# Designing an antibody Fv against a sulfur carrier protein

The target is the sulfur carrier subunit of molybdopterin synthase from Caldisericota. Its site combines strand residues, many of them hydrophobic, with neighbouring loops.

Target sequence: MKVNLLFFGEAKTIMKQDSIEIEFKGSNIKDLKTFLLKENPKLCNILENSMFAVNMEYRSLDAELKNGDTVAVIPPVEGG

Starting Fv: VH: QVQLQHSGGGLEQPGGSLRISCAASGFTFKHYYMSWVRQAPGKGLQWVSTIDPKGTTMHYADSVRGRFTVSRDTSKNMVYLQMNSLRVEDTALYYCVKLNPLEAFWGQGTLVTVSS VL: DIQMTQSPATLSVSPGETVTLSCRASQSIFPSLAWYRHKAGQAPMILVSGASTRASGAPARFSGSGYGTEFTLTITSLQSEDFAVYYCLQSANPRITFGQGTKVEVK

Predicted starting complex, target first:
């Protein structure tokens, strides 16, 4: 499955880019989260508390993804 | 740094047509939703339309549906708004906007004036 | 569509005062709320994104808070450039919407 990822806050810093297209095995946000942790273990604490938006709408981890979806990784706000 | 450069604004008569454009740079254009927002003289900010990253899903405010068409060209990093059947109430400063779920990034806008 | 309601509509205050502006959404939108300062003839300036994150380049006197449907912008020690119109924006779906604006004017 191919998705377009947008990274914010510290996730953007860790990934060293604000957006990327990826391909992964899975069907939902939980599977995507598992893939991202495997590819970049430094995301561990960030992803545990991040919100996810699919096509600009926030979704739970069991939300289904479709090929070509845009998924935003939104970590918690620090200091505020 | 995100830059959104507008062009194509001007004066038209009611019932006329105009196309305005926005050149994007400083980000991976093909990954982002883009919007048009306008402000009529003495009024607040009003959303006009949104287009998805692939340019296949478009959304319109009720006041412009059927008259305006948003489009994008990924090879040129351009967003367009085709405005047909113009009305006096479409007179506004039109902004091209880069979207994400947290905020909007704005250009300087282009003025569209509709009067007889 | 998600309706955004700002209050008050107009606020008359003196330089150096502290003010709080309110924004209410018709449904839960956290964290997809941003605040903008808008001066006539200029692009809106982002002040706060993600409900509470001060934007890069925004003065430290601006702070945002809120959750669910209720959001506030606080401006401590108003400066001359702060007499402007302020908008809240929701971006929780592609049909983004603005509040009607709060005009902050000199008393």
């Amino acid at each position: 499955m191919k998705v377009n990822l947008l990274f914010f806050g510290e996730a953007k810093t860790i990934m060293k880019q604000d957006s990327i297209e990826i391909e992964f095995k899975g069907s939902n946000i939980k599977d995507l989260k598992t893939f991202l942790l495997k590819e970049n273990p430094k995301l561990c604490n960030i992803l545990e508390n991040s919100m996810f938006a699919v096509n600009m709408e926030y979704r739970s981890l069991d939300a289904e993804l479709k090929n070509g979806d845009t998924v935003a990784v939104i970590p918690p706000v620090e200091g505020g | 740094q995100v830059q959104l450069q507008h062009s194509g604004g001007g004066l038209e008569q009611p019932g006329g047509s105009l196309r305005i454009s926005c050149a994007a740079s400083g980000f991976t254009f093909k990954h982002y939703y883009m919007s048009w927002v306008r402000q009529a003289p003495g009024k607040g900010l009003q959303w006009v339309s949104t287009i998805d990253p692939k340019g296949t899903t478009m959304h319109y405010a009720d006041s412009v549906r059927g008259r305006f068409t948003v489009s994008r060209d990924t090879s040129k990093n351009m967003v367009y708004l085709q405005m047909n059947s113009l009305r006096v109430e479409d007179t506004a400063l039109y902004y091209c906007v880069k979207l994400n779920p947290l905020e909007a990034f704005w250009g300087q806008g282009t003025l569209v004036t509709v009067s007889s | 569509d998600i309706q955004m309601t700002q209050s008050p509509a107009t606020l008359s205050v003196s330089p150096g005062e502290t003010v709080t502006l309110s924004c209410r959404a018709s449904q839960s939108i956290f964290p997809s709320l941003a605040w903008y300062r808008h001066k006539a003839g200029q692009a809106p300036m982002i002040l706060v994104s993600g409900a509470s994150t001060r934007a890069s380049g925004a003065p430290a006197r601006f702070s945002g808070s809120g959750y669910g449907t209720e959001f506030t912008l606080t401006i401590t020690s108003l400066q001359s450039e702060d007499f402007a119109v302020y908008y809240c924006l929701q971006s929780a779906n592609p049909r983004i919407t603005f509040g009607q604006g709060t005009k902050v004017e000199v008393k």

H: and L: mark the binder's heavy and light chains, each numbered sequentially; residues without a prefix belong to the target. Every structure and binding effect here is predicted, and none is measured.

## 1. H:N100→E

Will H:N100→E let the binder engage the target more strongly?

Result: No, far less strongly, by prediction. In CDR-H3, the asparagine packs against F8, whereas the glutamate mutant finds no reliable pose. A negative charge probably sits poorly beside that nonpolar ring. The starting design remains the running best.

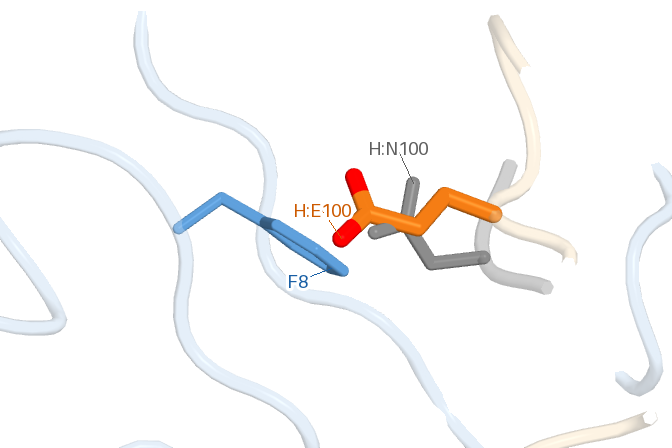
H:N100→E beside F8, with the old side chain gray, the new one orange and the target blue. In every panel, a dashed line is a polar contact in that particular model; the text goes by what most predictions agree on, which may be fewer bonds.

## 2. H:L99→Y

After H:L99→Y, does the binder bind more or less avidly?

Result: Much less avidly, the prediction suggests. This CDR-H3 leucine rests on M56, a good hydrophobic match. Tyrosine leaves the placement uncertain, perhaps because its ring is too bulky. Leucine stays.

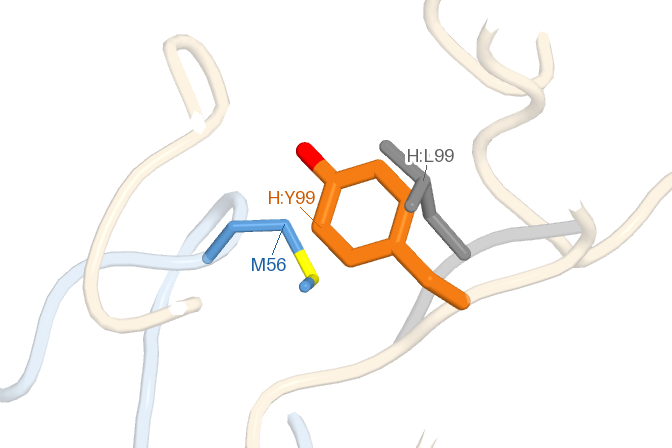
H:L99→Y beside M56.

## 3. H:H31→F

Does the H:H31→F mutant weaken or strengthen the association?

Result: Neither, as computed. The CDR-H1 histidine touches N4, S19 and I20 and hydrogen-bonds to S19. Phenylalanine loses the bond but keeps the packing and reaches E21, which may compensate. The edit is not kept.

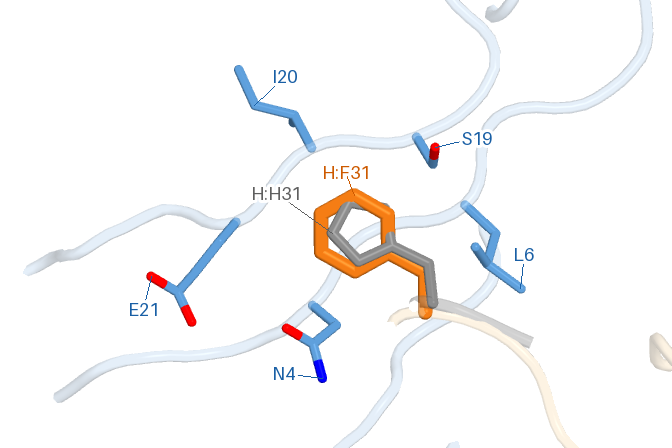
H:H31→F with N4, L6, S19, I20 and E21.

## 4. L:F30→Q

What's the verdict on L:F30→Q?

Result: Very favourable, with a large gain in predicted binding. The CDR-L1 phenylalanine only grazes M51 and Y58, while glutamine packs against Y58. L:S32 also packs against Y58 now, and L:N93 loses contact with E57. A slimmer, flexible side chain may let the loop settle around the tyrosine. This becomes the running best.

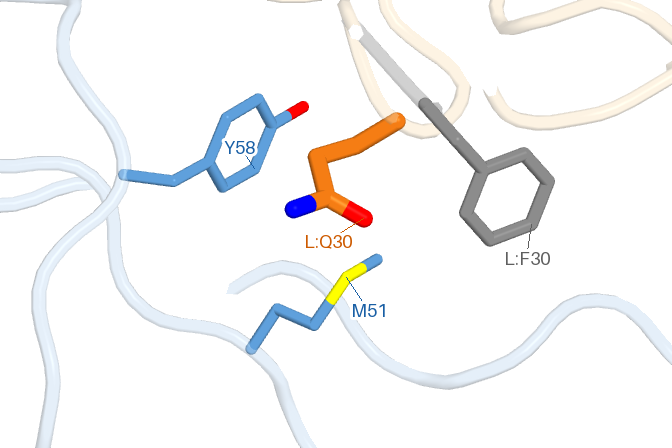
L:F30→Q with M51 and Y58.

## 5. H:P53→D

Will H:P53→D give a firmer hold on the target?

Result: No, the predicted hold is far weaker. The CDR-H2 proline only brushes T70, yet aspartate yields no dependable pose. So faint a contact explains little; proline may instead be shaping the loop. It stays.

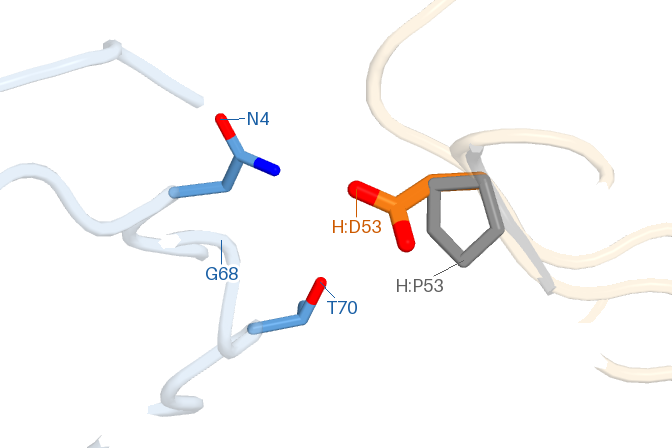
H:P53→D laid onto the earlier design's pose, with N4, G68 and T70.

## 6. H:P101→I

After H:P101→I, is binding more or less avid?

Result: Much less avid, according to the model. This CDR-H3 proline nestles among F8, A53, A72 and I74. Isoleucine is hydrophobic too, but produces no trustworthy pose, suggesting that the patch needs proline's compact ring or constrained backbone. The edit is dropped.

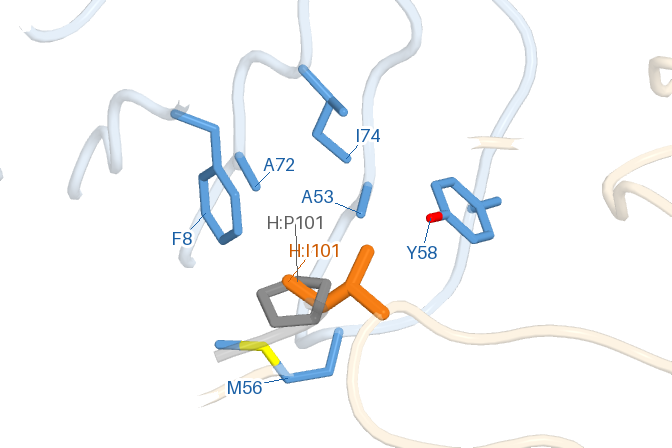
H:P101→I with F8, A53, M56, Y58, A72 and I74.

## 7. H:K54→S

Does H:K54→S weaken or strengthen the association?

Result: It greatly weakens the predicted association. The CDR-H2 lysine lies against G68. Serine makes no lasting contact, and H:Y32 loses its packing on S19. Lysine's reach may steady this edge of the interface, and it is retained.

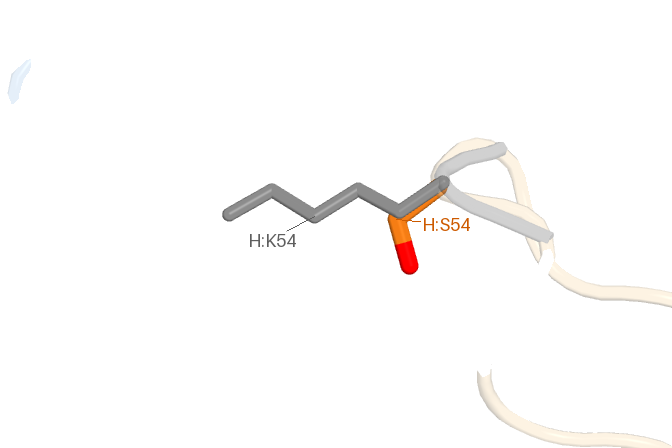
H:K54→S with the old binder laid onto the new pose and no target residue near enough to draw.

## 8. H:P101→L

What's the verdict on H:P101→L?

Result: Very unfavourable, with much weaker modelled binding. The pose changes. Leucine keeps proline's contacts with F8 and I74, trades A53 and A72 for M56 and Y58, and forms a backbone hydrogen bond with M56. Those additions apparently cannot replace proline's fit against the two alanines, so proline remains.

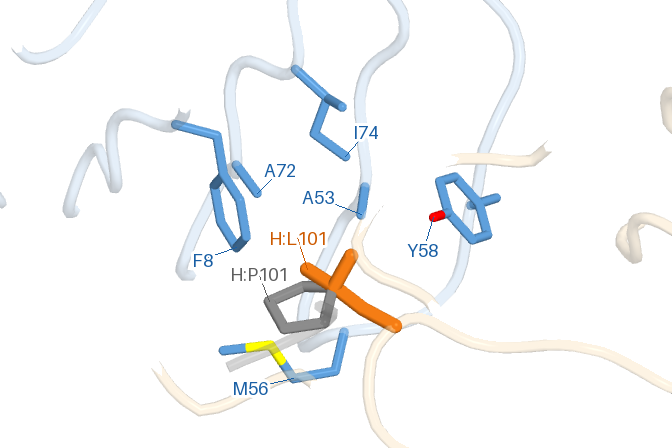
H:P101→L with F8, A53, M56, Y58, A72 and I74.

## 9. L:S52→T

Will L:S52→T let the binder engage more strongly?

Result: No, about as strongly, by prediction. At this CDR-L2 position, serine and threonine both just skim V77, so the extra methyl group seems to add little. The running best is unchanged.

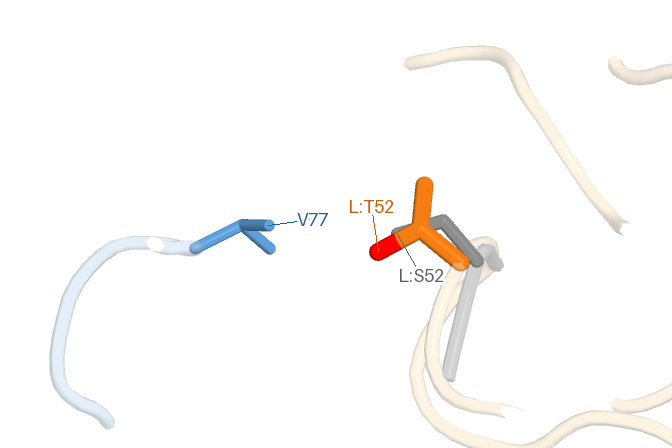
L:S52→T beside V77.

## 10. H:L99→F + L:S32→P

After H:L99→F + L:S32→P, does the binder bind more or less avidly?

Result: Far less avidly, the model suggests. Beforehand, H:L99 packs against M56, and L:S32 both touches and hydrogen-bonds to Y58; afterwards, no convincing pose emerges. Phenylalanine adds bulk, while proline removes a hydroxyl and constrains CDR-L1. Either could be responsible, and neither is kept.

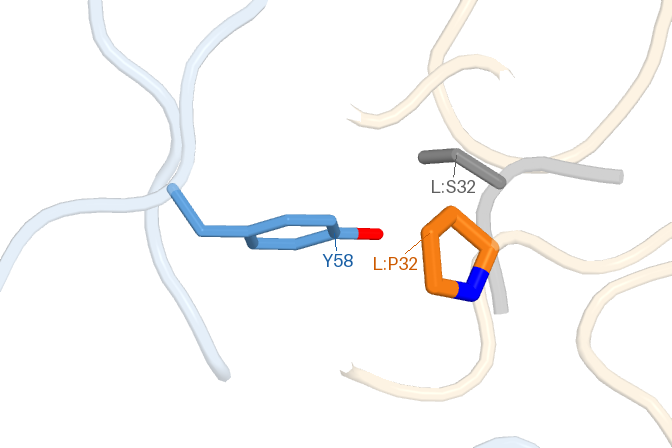
The L:S32→P edit beside Y58.

## 11. L:S91→V

Does the L:S91→V mutant weaken or strengthen the association?

Result: It weakens it greatly, as computed. In CDR-L3, both side chains make only marginal contact with M56. However, L:S32 stops packing against Y58 and L:N93 regains E57, reversing two shifts seen in mutant 4. Branched valine may nudge the light-chain loops out of place. Serine stays.

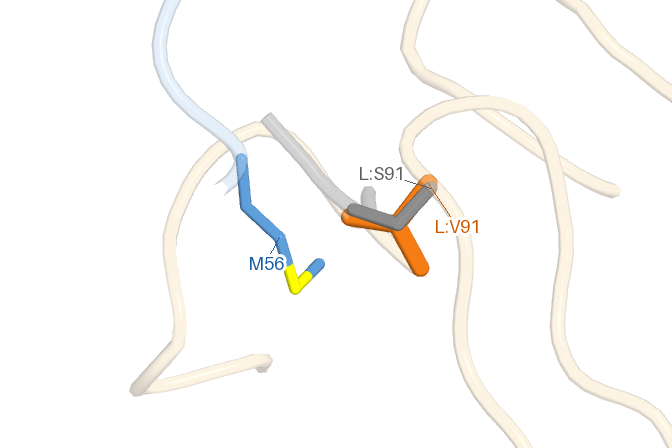
L:S91→V beside M56.

## 12. H:L99→F + L:N93→H

What's the verdict on H:L99→F + L:N93→H?

Result: Unfavourable, with weaker predicted binding. Originally, H:L99 packs against M56, and L:N93 in CDR-L3 makes a backbone hydrogen bond with it. The mutant adopts another pose, with phenylalanine on Y58 and histidine on V77. Losing both links to M56 may explain the decline, though the edits cannot be separated. Both are dropped.

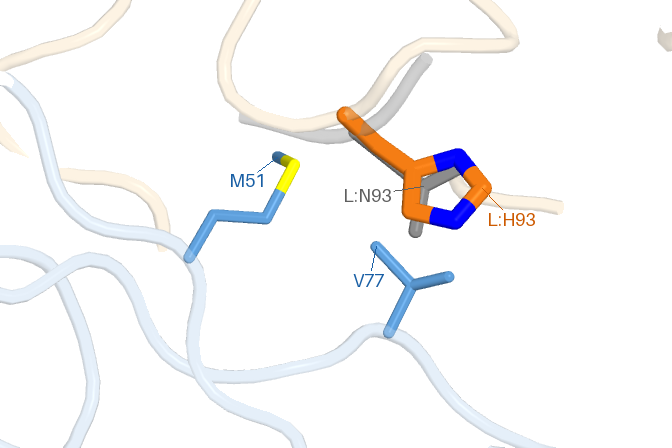
The L:N93→H edit with M51 and V77, the old binder laid onto the new pose.

## 13. H:H31→K + H:N100→S

Will H:H31→K + H:N100→S tighten the binder's grip?

Result: No, the computed grip is far looser. In the running best, H:H31 hydrogen-bonds to S19 and touches S19 and I20, while H:N100 meets F8. The mutant cannot be placed reliably. Lysine lacks a ring and serine offers little packing surface, but the contribution of each is unknown. Neither is carried forward.

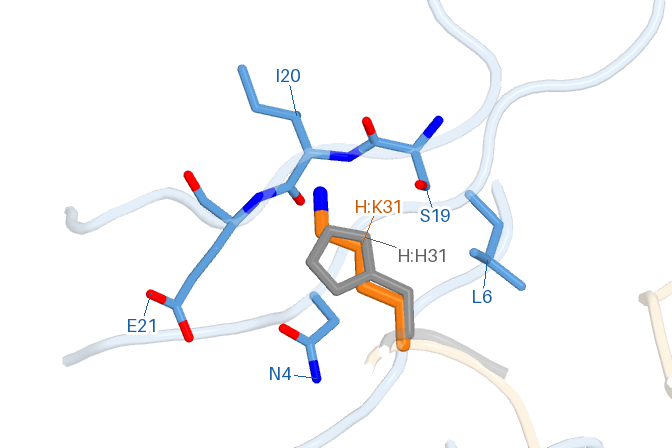
The H:H31→K edit laid onto the earlier design's pose, with N4, L6, S19, I20 and E21.

## 14. H:Y33→F + H:N100→T

After H:Y33→F + H:N100→T, is binding more or less avid?

Result: More avid, the prediction suggests. In CDR-H1, phenylalanine keeps tyrosine's contacts with N55 and M56, while threonine keeps asparagine's contact with F8. H:P101 also gains packing on M56, and L:Q30 on M51. Shedding a hydroxyl and replacing an amide may suit this largely nonpolar surface, though neither edit can be credited alone. The pair joins the running best.

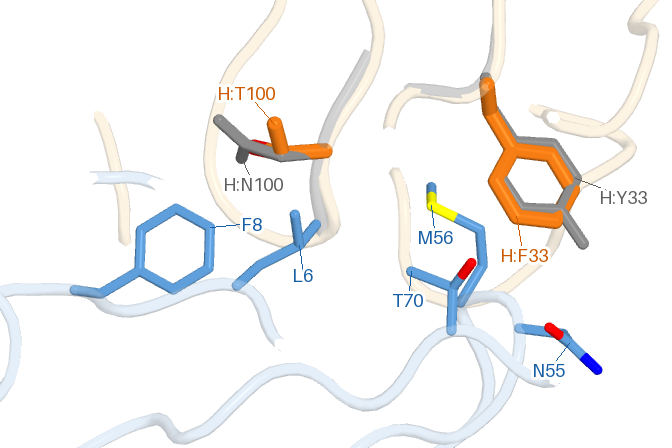
H:Y33→F + H:N100→T with L6, F8, N55, M56 and T70.

## 15. L:P31→I

Does L:P31→I weaken or strengthen the association?

Result: It strengthens the predicted association. This CDR-L1 proline packs only against M51. Isoleucine also reaches I74 and V77, although H:P101 loses contact with I74. The longer hydrocarbon side chain plausibly covers more of the hydrophobic patch. The edit is kept.

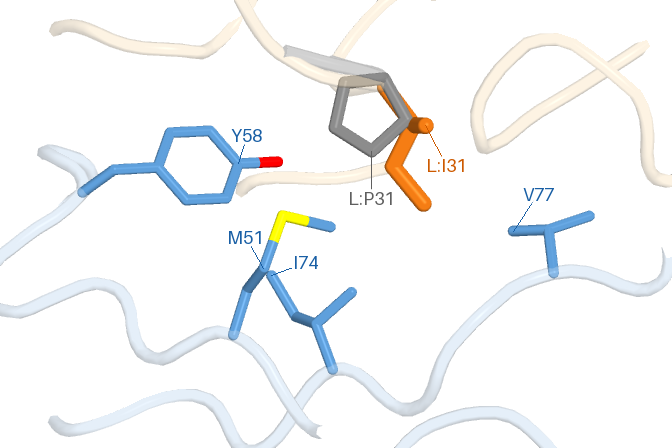
L:P31→I with M51, Y58, I74 and V77.

## The overall best

The best design carries L:F30→Q + H:Y33→F + H:N100→T + L:P31→I. It is predicted to bind far better than the start, with a confidently modelled interface.

Final Fv: VH: QVQLQHSGGGLEQPGGSLRISCAASGFTFKHYFMSWVRQAPGKGLQWVSTIDPKGTTMHYADSVRGRFTVSRDTSKNMVYLQMNSLRVEDTALYYCVKLTPLEAFWGQGTLVTVSS VL: DIQMTQSPATLSVSPGETVTLSCRASQSIQISLAWYRHKAGQAPMILVSGASTRASGAPARFSGSGYGTEFTLTITSLQSEDFAVYYCLQSANPRITFGQGTKVEVK

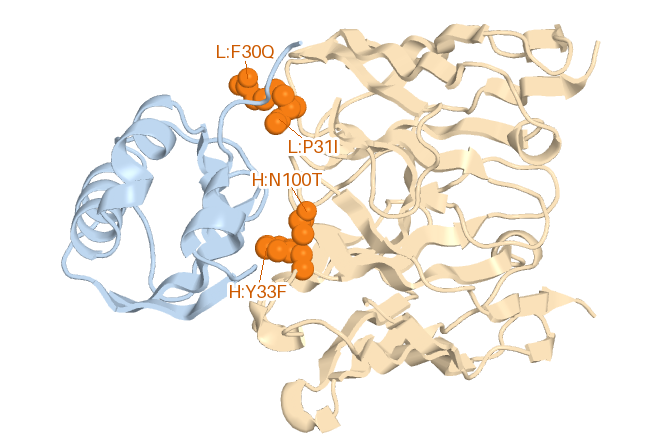
The final complex, with the target pale blue, the binder pale orange and the changed side chains as orange spheres.

## What this target wants

At the centre, the predictions favor a closely fitted CDR-H3: leucine at H:99 against M56, proline at H:101 against F8, A53, M56 and A72, and H:L102 against F8 and I74. They also favor small, neutral H:T100 beside F8 together with aromatic H:F33 over N55 and M56, a combination tested only as a pair.

On the light chain, they favor flexible glutamine at L:30 against M51 and Y58, and hydrophobic isoleucine at L:31 across M51, I74 and V77, with L:S32 supplying a hydrogen bond to Y58. At the edges, histidine or phenylalanine serves at H:31 near S19 and I20, and long H:K54 reaches G68.

The predictions disfavor aromatic rings at H:99, glutamate at H:100, isoleucine or leucine at H:101, and serine at H:54. They also argue against aspartate at H:53 and valine at L:91, where the original residues hardly touch the target yet appear to matter.